The target is a SiaC family regulatory phosphoprotein domain-containing protein from Cytophagales, possibly just one domain of it.

Target sequence: MTQSFVSYPGPAYPQVAIDLNASNFTLQGDSFMLLADEFYGQLTQKLRTLLNSPQLKPPLHCHFDLDYYDTKSFKCIYNILSMLQGSGKKIEVHWKIHFQDYASLETAIDLQGDFPGLNFVFD

Starting nanobody, numbered sequentially rather than by an antibody scheme: QVQLQESGGGLVQAGGSLRLSCAASGNILRIEVMGWYRQAPGKEREFVAGISWSGRTAYADSVKGRFTISRDNAKNTVYLQMNSLKPEDTAVYYCAVDVYYDDDDDDTTTYWGQGTQVTVSS

Predicted starting complex, target first:
């Protein structure tokens, strides 16, 4: 059983880090790849495995540390948040906010409202 | 409903240059991301370059500094300027685009070109 996983599939893809021992998931950087469904589908399966691990010590800390994301990436991430909420596990979502960008703050507030079962922490 | 027309491929000597173009036509509200992938015989398709609607660019390490991606949003066209070409750049190059049809739809559809051959001789 893999205790940790780090992936950087390339340009336009965010870096992925999963650390079972730390109960931590991080998605960092930019997301505007053309094969978003494939990437995020595979990521979703890895997160399901993490959520079902008997070694996981809730809460799972999920860091979305994104500098830029396109609309298709956002839809995929929205679906991941829905899956995380539907899991019934204690999840803490750390969402990066670009405070000089009003739309970034508005998006973060909207996500918090859409997912009342997730505990949002804004950065 | 959307057609992609690729052009600009061909045979070139090492050190030379080519400019690929890919024009999207049809029922298009907006194109979110445009990009280029390539596939050499016996290898998996690999990312070459991408450009977002806002102009953010990304390049594979193997082409950075030699290739330049650009787009003309008025013509729904993406370009790949390929300089200092090497035999290792020999591949079929595919353009791909994510297209919006409707202002209220958060979904896009990905269209792929038929591919254009680039052959770099030593």
């Amino acid at each position: 059983m893999t205790q940790s996983f780090v992936s950087y599939p390339g340009p336009a893809y965010p870096q992925v880090a999963i650390d079972l021992n730390a109960s931590n998931f991080t998605l960092q950087g930019d997301s505007f790849m053309l094969l978003a469904d494939e990437f995020y589908g595979q990521l979703t399966q890895k997160l399901r495995t993490l959520l079902n691990s008997p070694q996981l010590k809730p809460p799972l800390h999920c860091h979305f540390d994104l500098d830029y994301y396109d609309t298709k990436s956002f839809k995929c991430i929205y679906n991941i948040l829905s899956m995380l909420q539907g899991s019934g596990k204690k999840i803490e979502v750390h969402w990066k906010i670009h405070f000089q960008d009003y739309a970034s703050l508005e998006t973060a507030i909207d996500l918090q409202g859409d997912f009342p079962g997730l505990n949002f922490v804004f950065d | 409903q959307v057609q992609l027309q690729e052009s600009g491929g061909g045979l070139v000597q090492a050190g030379g240059s080519l400019r690929l173009s890919c024009a999207a036509s049809g029922n298009i509200l907006r194109i979110e991301v445009m990009g280029w992938y390539r596939q050499a015989p016996g290898k998996e398709r690999e990312f070459v370059a991408g450009i977002s609607w806002s102009g953010r660019t990304a390049y594979a390490d193997s082409v950075k500094g030699r290739f330049t991606i650009s787009r003309d949003n008025a013509k729904n066209t993406v370009y790949l300027q390929m300089n200092s070409l090497k035999p290792e750049d020999t591949a079929v190059y595919y353009c791909a685009v994510d297209v919006y049809y409707d202002d209220d739809d958060d979904d896009t559809t990905t269209y792929w070109g038929q591919g254009t051959q680039v052959t770099v001789s030593s």

All structures and outcomes here are computed predictions, plausible but untested by experiment.

## Candidate 1: positions 98, 107 and 108

With D98->A + D107->E + T108->V, the nanobody is predicted to bind far less strongly. In the starting design, binder D98 and D107 form salt bridges with target K72 and K75 respectively, while binder T108 only grazes K72. The variant has no reliable docked position. Losing the charge at 98 is a plausible cause, though the three mutations cannot be separated. The starting design remains the current lead.

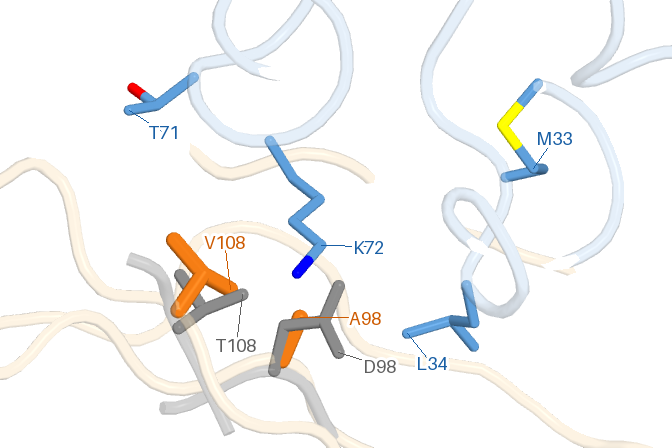
D98->A and T108->V near target M33, L34, T71 and K72, with old side chains gray, new ones orange and target residues blue. In every panel, a dashed line is a polar contact in that particular model; the text counts only contacts that most of the models share.

## Candidate 2: positions 32, 97 and 108

E32->T + V97->W + T108->E is computed to be strongly unfavorable. Binder E32 normally hydrogen-bonds to both the backbone and side chain of target T71, and binder V97 just brushes target L34. Threonine may be too short to keep those bonds, or tryptophan too bulky, but there is no trustworthy complex in which to check.

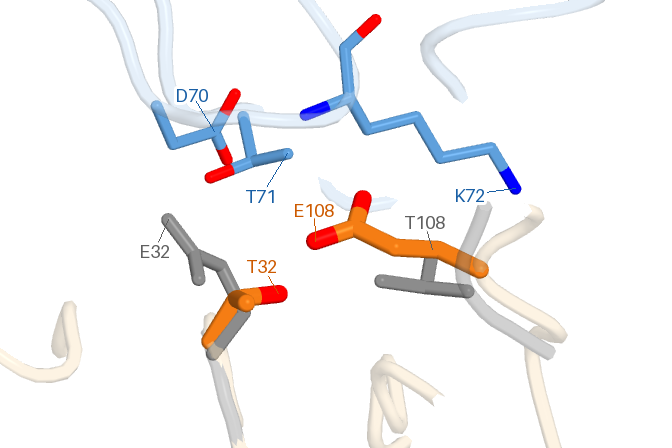
T108->E and E32->T beside target D70, T71 and K72.

## Candidate 3: positions 52, 100 and 110

Judged against the current lead, S52->T + Y100->F + T110->I has a firmer predicted hold. Binder T52 still lies against target F32 and Y68, though without serine's hydrogen bond to Y68. Binder F100 settles onto target T71, which the tyrosine hardly reached, and binder I110 trades a hydrogen bond to target K72 for packing against L34. In the binder framework, F47 also picks up target A12. Added nonpolar contact seems to outweigh two lost hydrogen bonds, although no single mutation can take the credit. All three are carried forward.

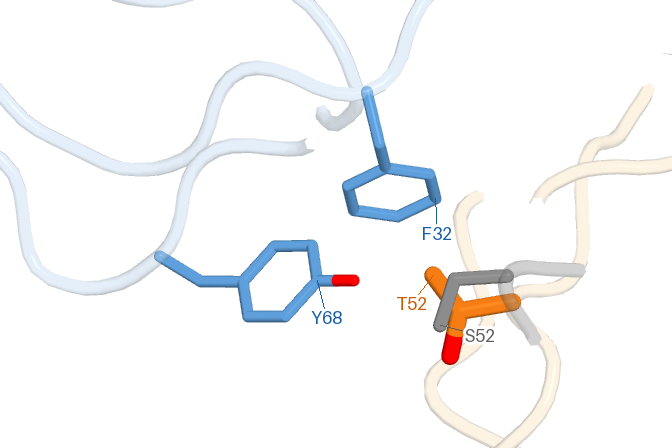
S52->T beside target F32 and Y68.

## Candidate 4: position 52

For T52->F, the prediction is a large setback. Binder T52 fits against the rings of target F32 and Y68, and with phenylalanine the model finds no convincing complex. Since serine and threonine both fit, I suspect there is too little room for a third ring.

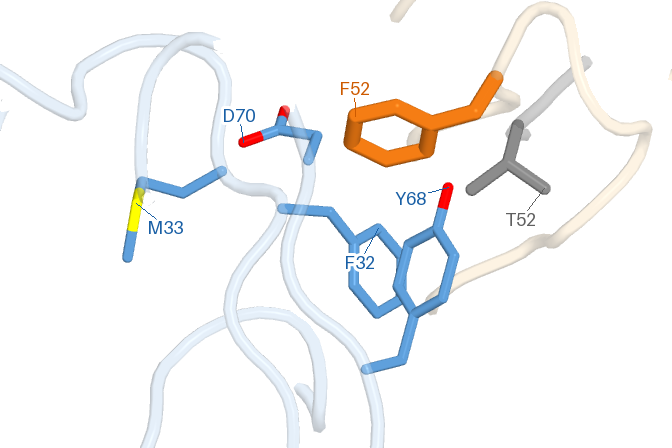
T52->F among target F32, M33, Y68 and D70.

## Candidate 5: position 98

If the binder takes D98->R, it is expected to bind much more weakly. In the current lead, binder D98 sits near the like charge of target D70, so a reversal looks sensible on paper. But target K72 is also nearby and could repel an arginine. That remains a guess, because the variant cannot be placed reliably.

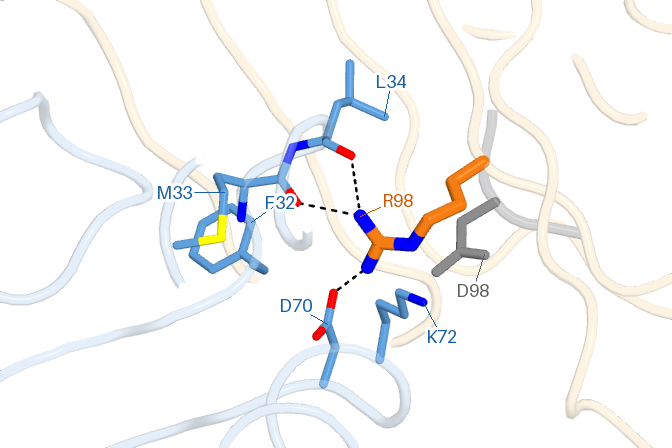
D98->R with target F32, M33, L34, D70 and K72.

## Candidate 6: position 58

A58->I comes out as strongly unfavorable in the model. The methyl group of binder A58 nestles against target P11, A12 and F32. Isoleucine suits that nonpolar chemistry, but its larger, branched shape may fit poorly. No dependable complex emerges to confirm this.

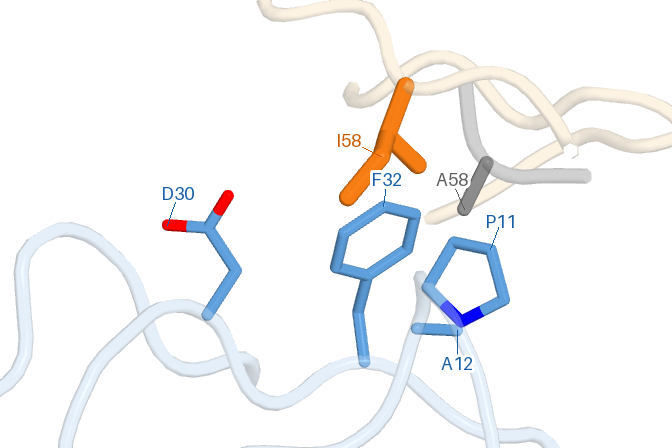
A58->I facing target P11, A12, D30 and F32.

## Candidate 7: position 35

Compared with the current lead, G35->Y has a far firmer predicted grip. Binder G35 scarcely reaches target L34. The tyrosine packs against target M33 and L34 and hydrogen-bonds to target K72 and the backbone of F32, so it probably fills an empty space while satisfying the polar groups around it.

Its neighbors adjust. Binder D98 regains its salt bridge to target K72, and binder W112 shifts from target L35 to L34, while binder V33 and F47 let go of target L34 and A12 respectively. Y35 joins the current lead.

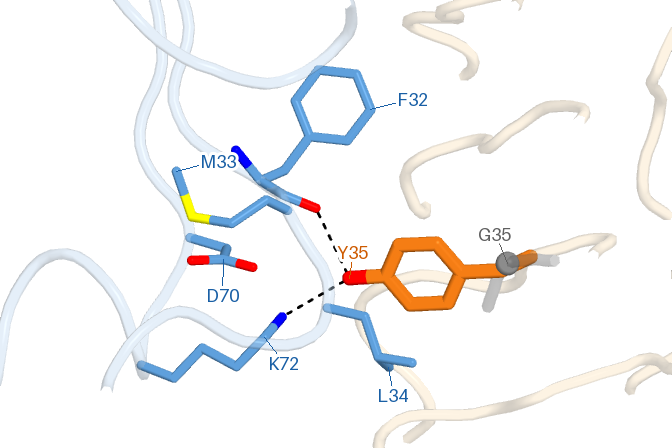
G35->Y among target F32, M33, L34, D70 and K72.

## Candidate 8: position 106

D106->S amounts to a neutral change in predicted binding. Aspartate and serine alike only skim target T71 and K75, so there seems little to gain or lose in the swap. The current lead keeps D106.

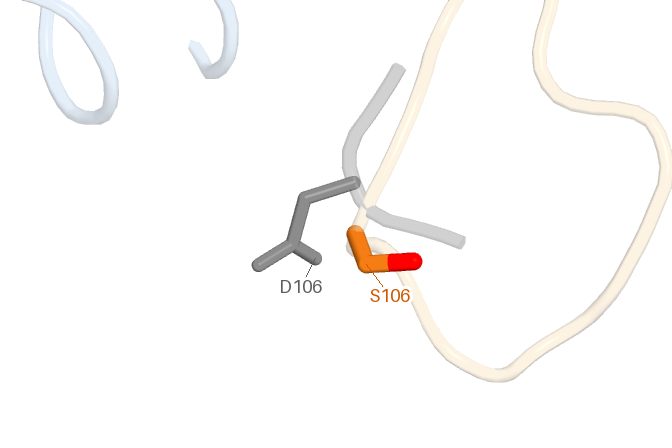
D106->S, with no target residue close enough to draw.

## Candidate 9: positions 56, 58 and 100

Given R56->D + A58->V + F100->L, the binder is predicted to bind far less strongly. Binder R56 forms a salt bridge with target D30 and lies along F32 and Y68, so aspartate would shorten that reach and set acid against acid. The other mutations alter side chains resting on target P11, A12, F32 and T71. With no credible docking, the charge reversal is only my leading suspect.

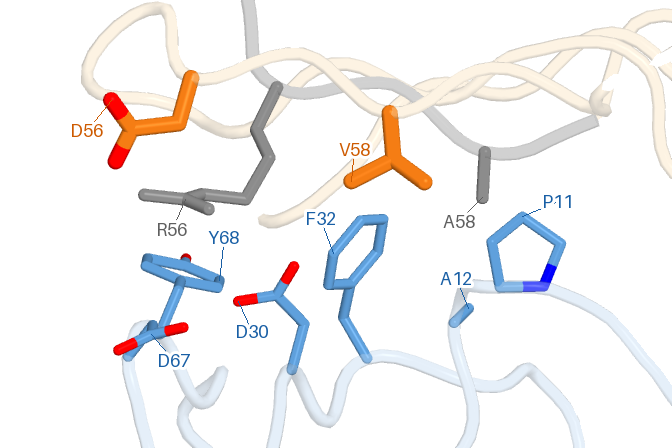
A58->V and R56->D near target P11, A12, D30, F32, D67 and Y68.

## Candidate 10: positions 35, 98 and 110

The modelled effect of Y35->G + D98->R + I110->T is strongly unfavorable. Here binder R98 does form a salt bridge with target D70, along with hydrogen bonds to the backbone of M33 and L34, and binder T110 still touches target L34. However, the tyrosine's contacts and the salt bridge to target K72 are gone, and binder W112 leaves target L34. The arginine's new bonds apparently do not cover these combined losses.

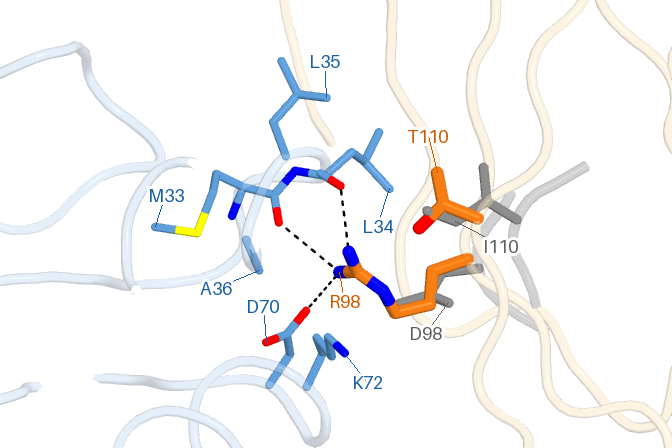
D98->R and I110->T with target M33, L34, L35, A36, D70 and K72.

## Candidate 11: position 35

Set beside the current lead, Y35->R has a predicted hold that is about as firm. The arginine packs against target L34, hydrogen-bonds to the backbone of F32 and M33, and forms a salt bridge with D70. Target K72 changes partners from binder D98 to D107 and the backbone of T108, while binder R56 loses target F32. Two quite different side chains thus seem to do the same job, each offering reach and a polar tip. The current lead retains Y35.

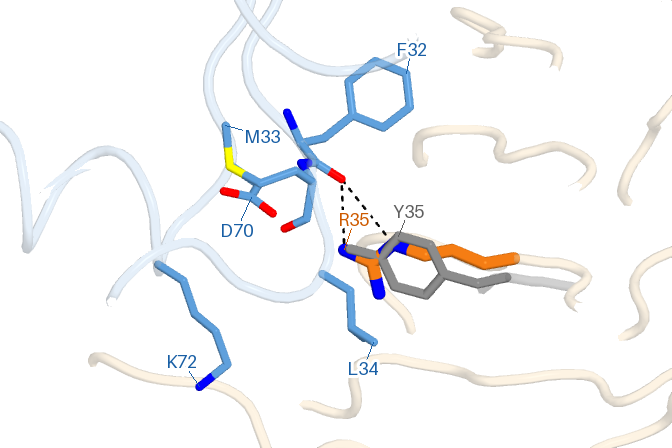
Y35->R among target F32, M33, L34, D70 and K72.

## Candidate 12: position 33

The computed verdict on V33->A is a setback. Binder V33 rests against target F32 and D70, whereas alanine makes no lasting contact, and binder R56 also slips off target F32. The valine's two extra methyl groups probably help keep the packing around that ring together.

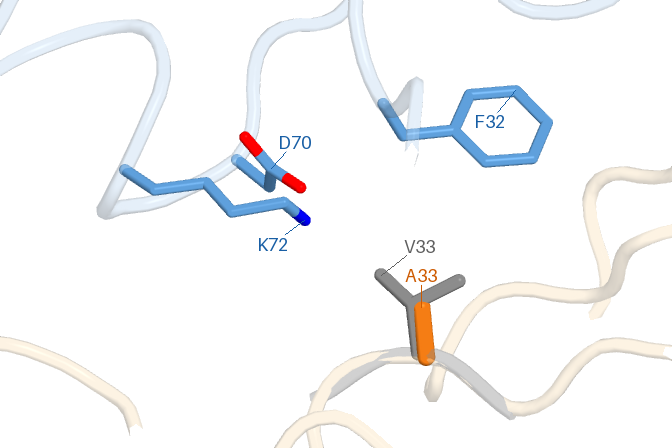
V33->A near target F32, D70 and K72.

## Candidate 13: positions 56, 58 and 106

If the binder carries R56->D + A58->K + D106->Y, much weaker binding is expected. Binder D56 keeps only a glancing contact with target Y68. Binder K58 takes over the salt bridge to target D30 and touches P11 and F32, while binder Y106 gains target T71. Replacing the salt bridge does not rescue this combination, which suggests that the packing of binder R56 matters too, though the other mutations may have costs of their own.

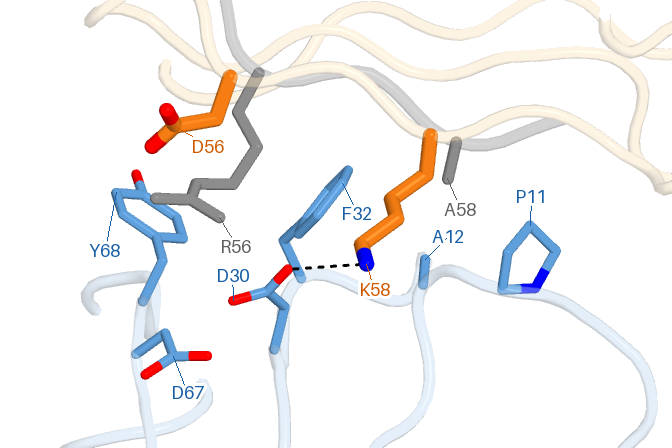
A58->K and R56->D near target P11, A12, D30, F32, D67 and Y68.

## Candidate 14: positions 32, 56 and 110

E32->H + R56->V + I110->L is predicted to be highly unfavorable. It replaces the binder side chains that hydrogen-bond to target T71 and pair with target D30, and reshapes one that meets target L34. The first two changes look the most disruptive, but the model settles on no clear binding mode, so the blame cannot be divided.

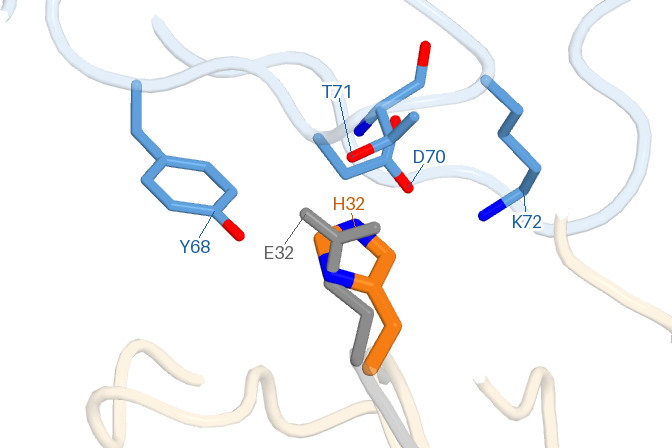
E32->H, with the variant laid onto the earlier design's pose, beside target Y68, D70, T71 and K72.

## Candidate 15: position 56

Relative to the current lead, R56->H has a looser modelled hold. Histidine still touches target D30 and F32, but the salt bridge to D30 becomes a hydrogen bond and the contact with Y68 disappears. As a lone mutation, this is the cleanest sign that arginine's charge and length are useful here.

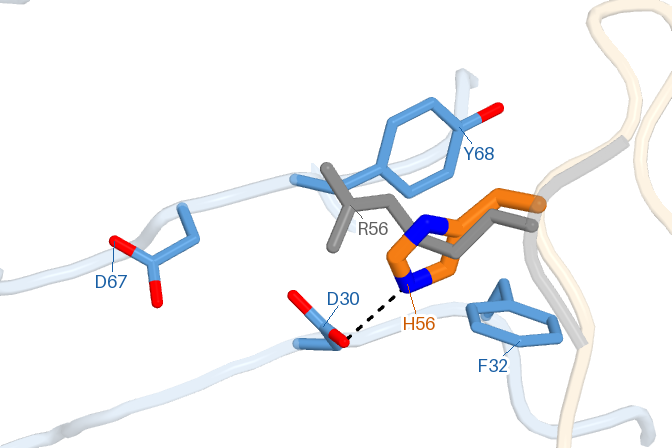
R56->H with target D30, F32, D67 and Y68.

## Candidate 16: positions 30, 35 and 58

In sum, R30->S + Y35->G + A58->V is a large predicted setback. Binder position 30 makes no stable contact either way, and binder V58 keeps alanine's contacts with target P11, A12 and F32. Glycine, however, gives up all the tyrosine's interactions. Binder D98 also loses its salt bridge to target K72, and binder R56 its packing on target F32. Removing the tyrosine is the likeliest cause, given its isolated effect in candidate 7.

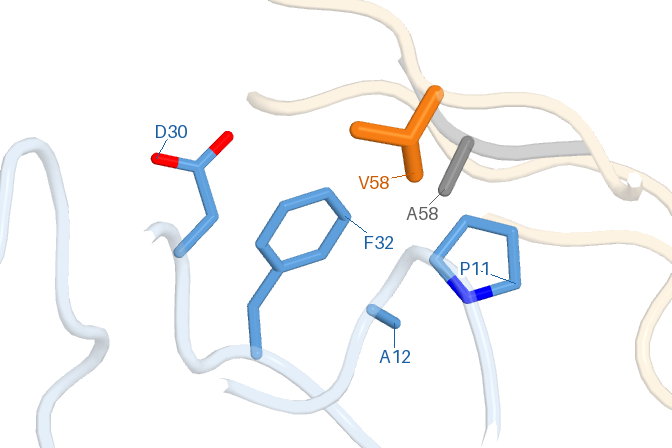
A58->V facing target P11, A12, D30 and F32.

## The resulting design and what the target wants

The best design overall is candidate 7, which carries G35->Y + S52->T + Y100->F + T110->I. Its interface is modelled with confidence, and it is predicted to bind far better than the starting nanobody.

Final sequence: QVQLQESGGGLVQAGGSLRLSCAASGNILRIEVMYWYRQAPGKEREFVAGITWSGRTAYADSVKGRFTISRDNAKNTVYLQMNSLKPEDTAVYYCAVDVFYDDDDDDTTIYWGQGTQVTVSS

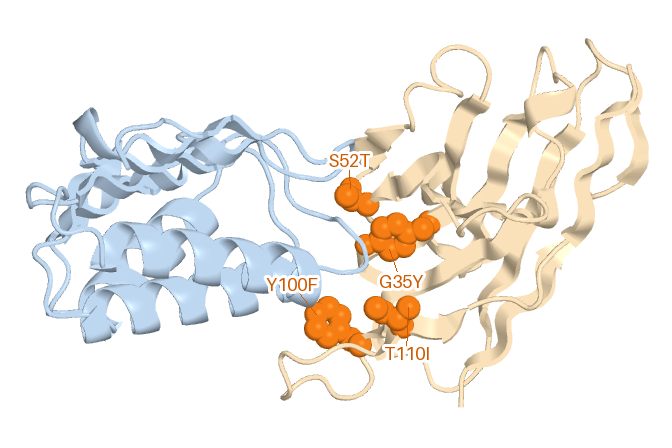
The whole final complex, with the target pale blue, the binder pale orange and side chains that differ from the start as orange spheres.

The predictions favor a binder that wraps the target loop from F32 to L34. Binder position 35 wants a long side chain with a polar tip, either tyrosine or arginine. Around it, binder Y37, I110 and W112 cover target L34, while binder V33, T52, R56 and A58 surround target F32. Position 52 does best small, 58 as alanine, and 56 as an arginine that pairs with target D30 and reaches Y68.

Along the target helix, the favored design keeps binder E32 and F100 on target T71, with acidic binder D98 and D107 opposite target K72 and K75.

The predictions argue against glycine at binder position 35, alanine at 33, phenylalanine at 52, isoleucine at 58, arginine at 98 and shorter replacements for R56.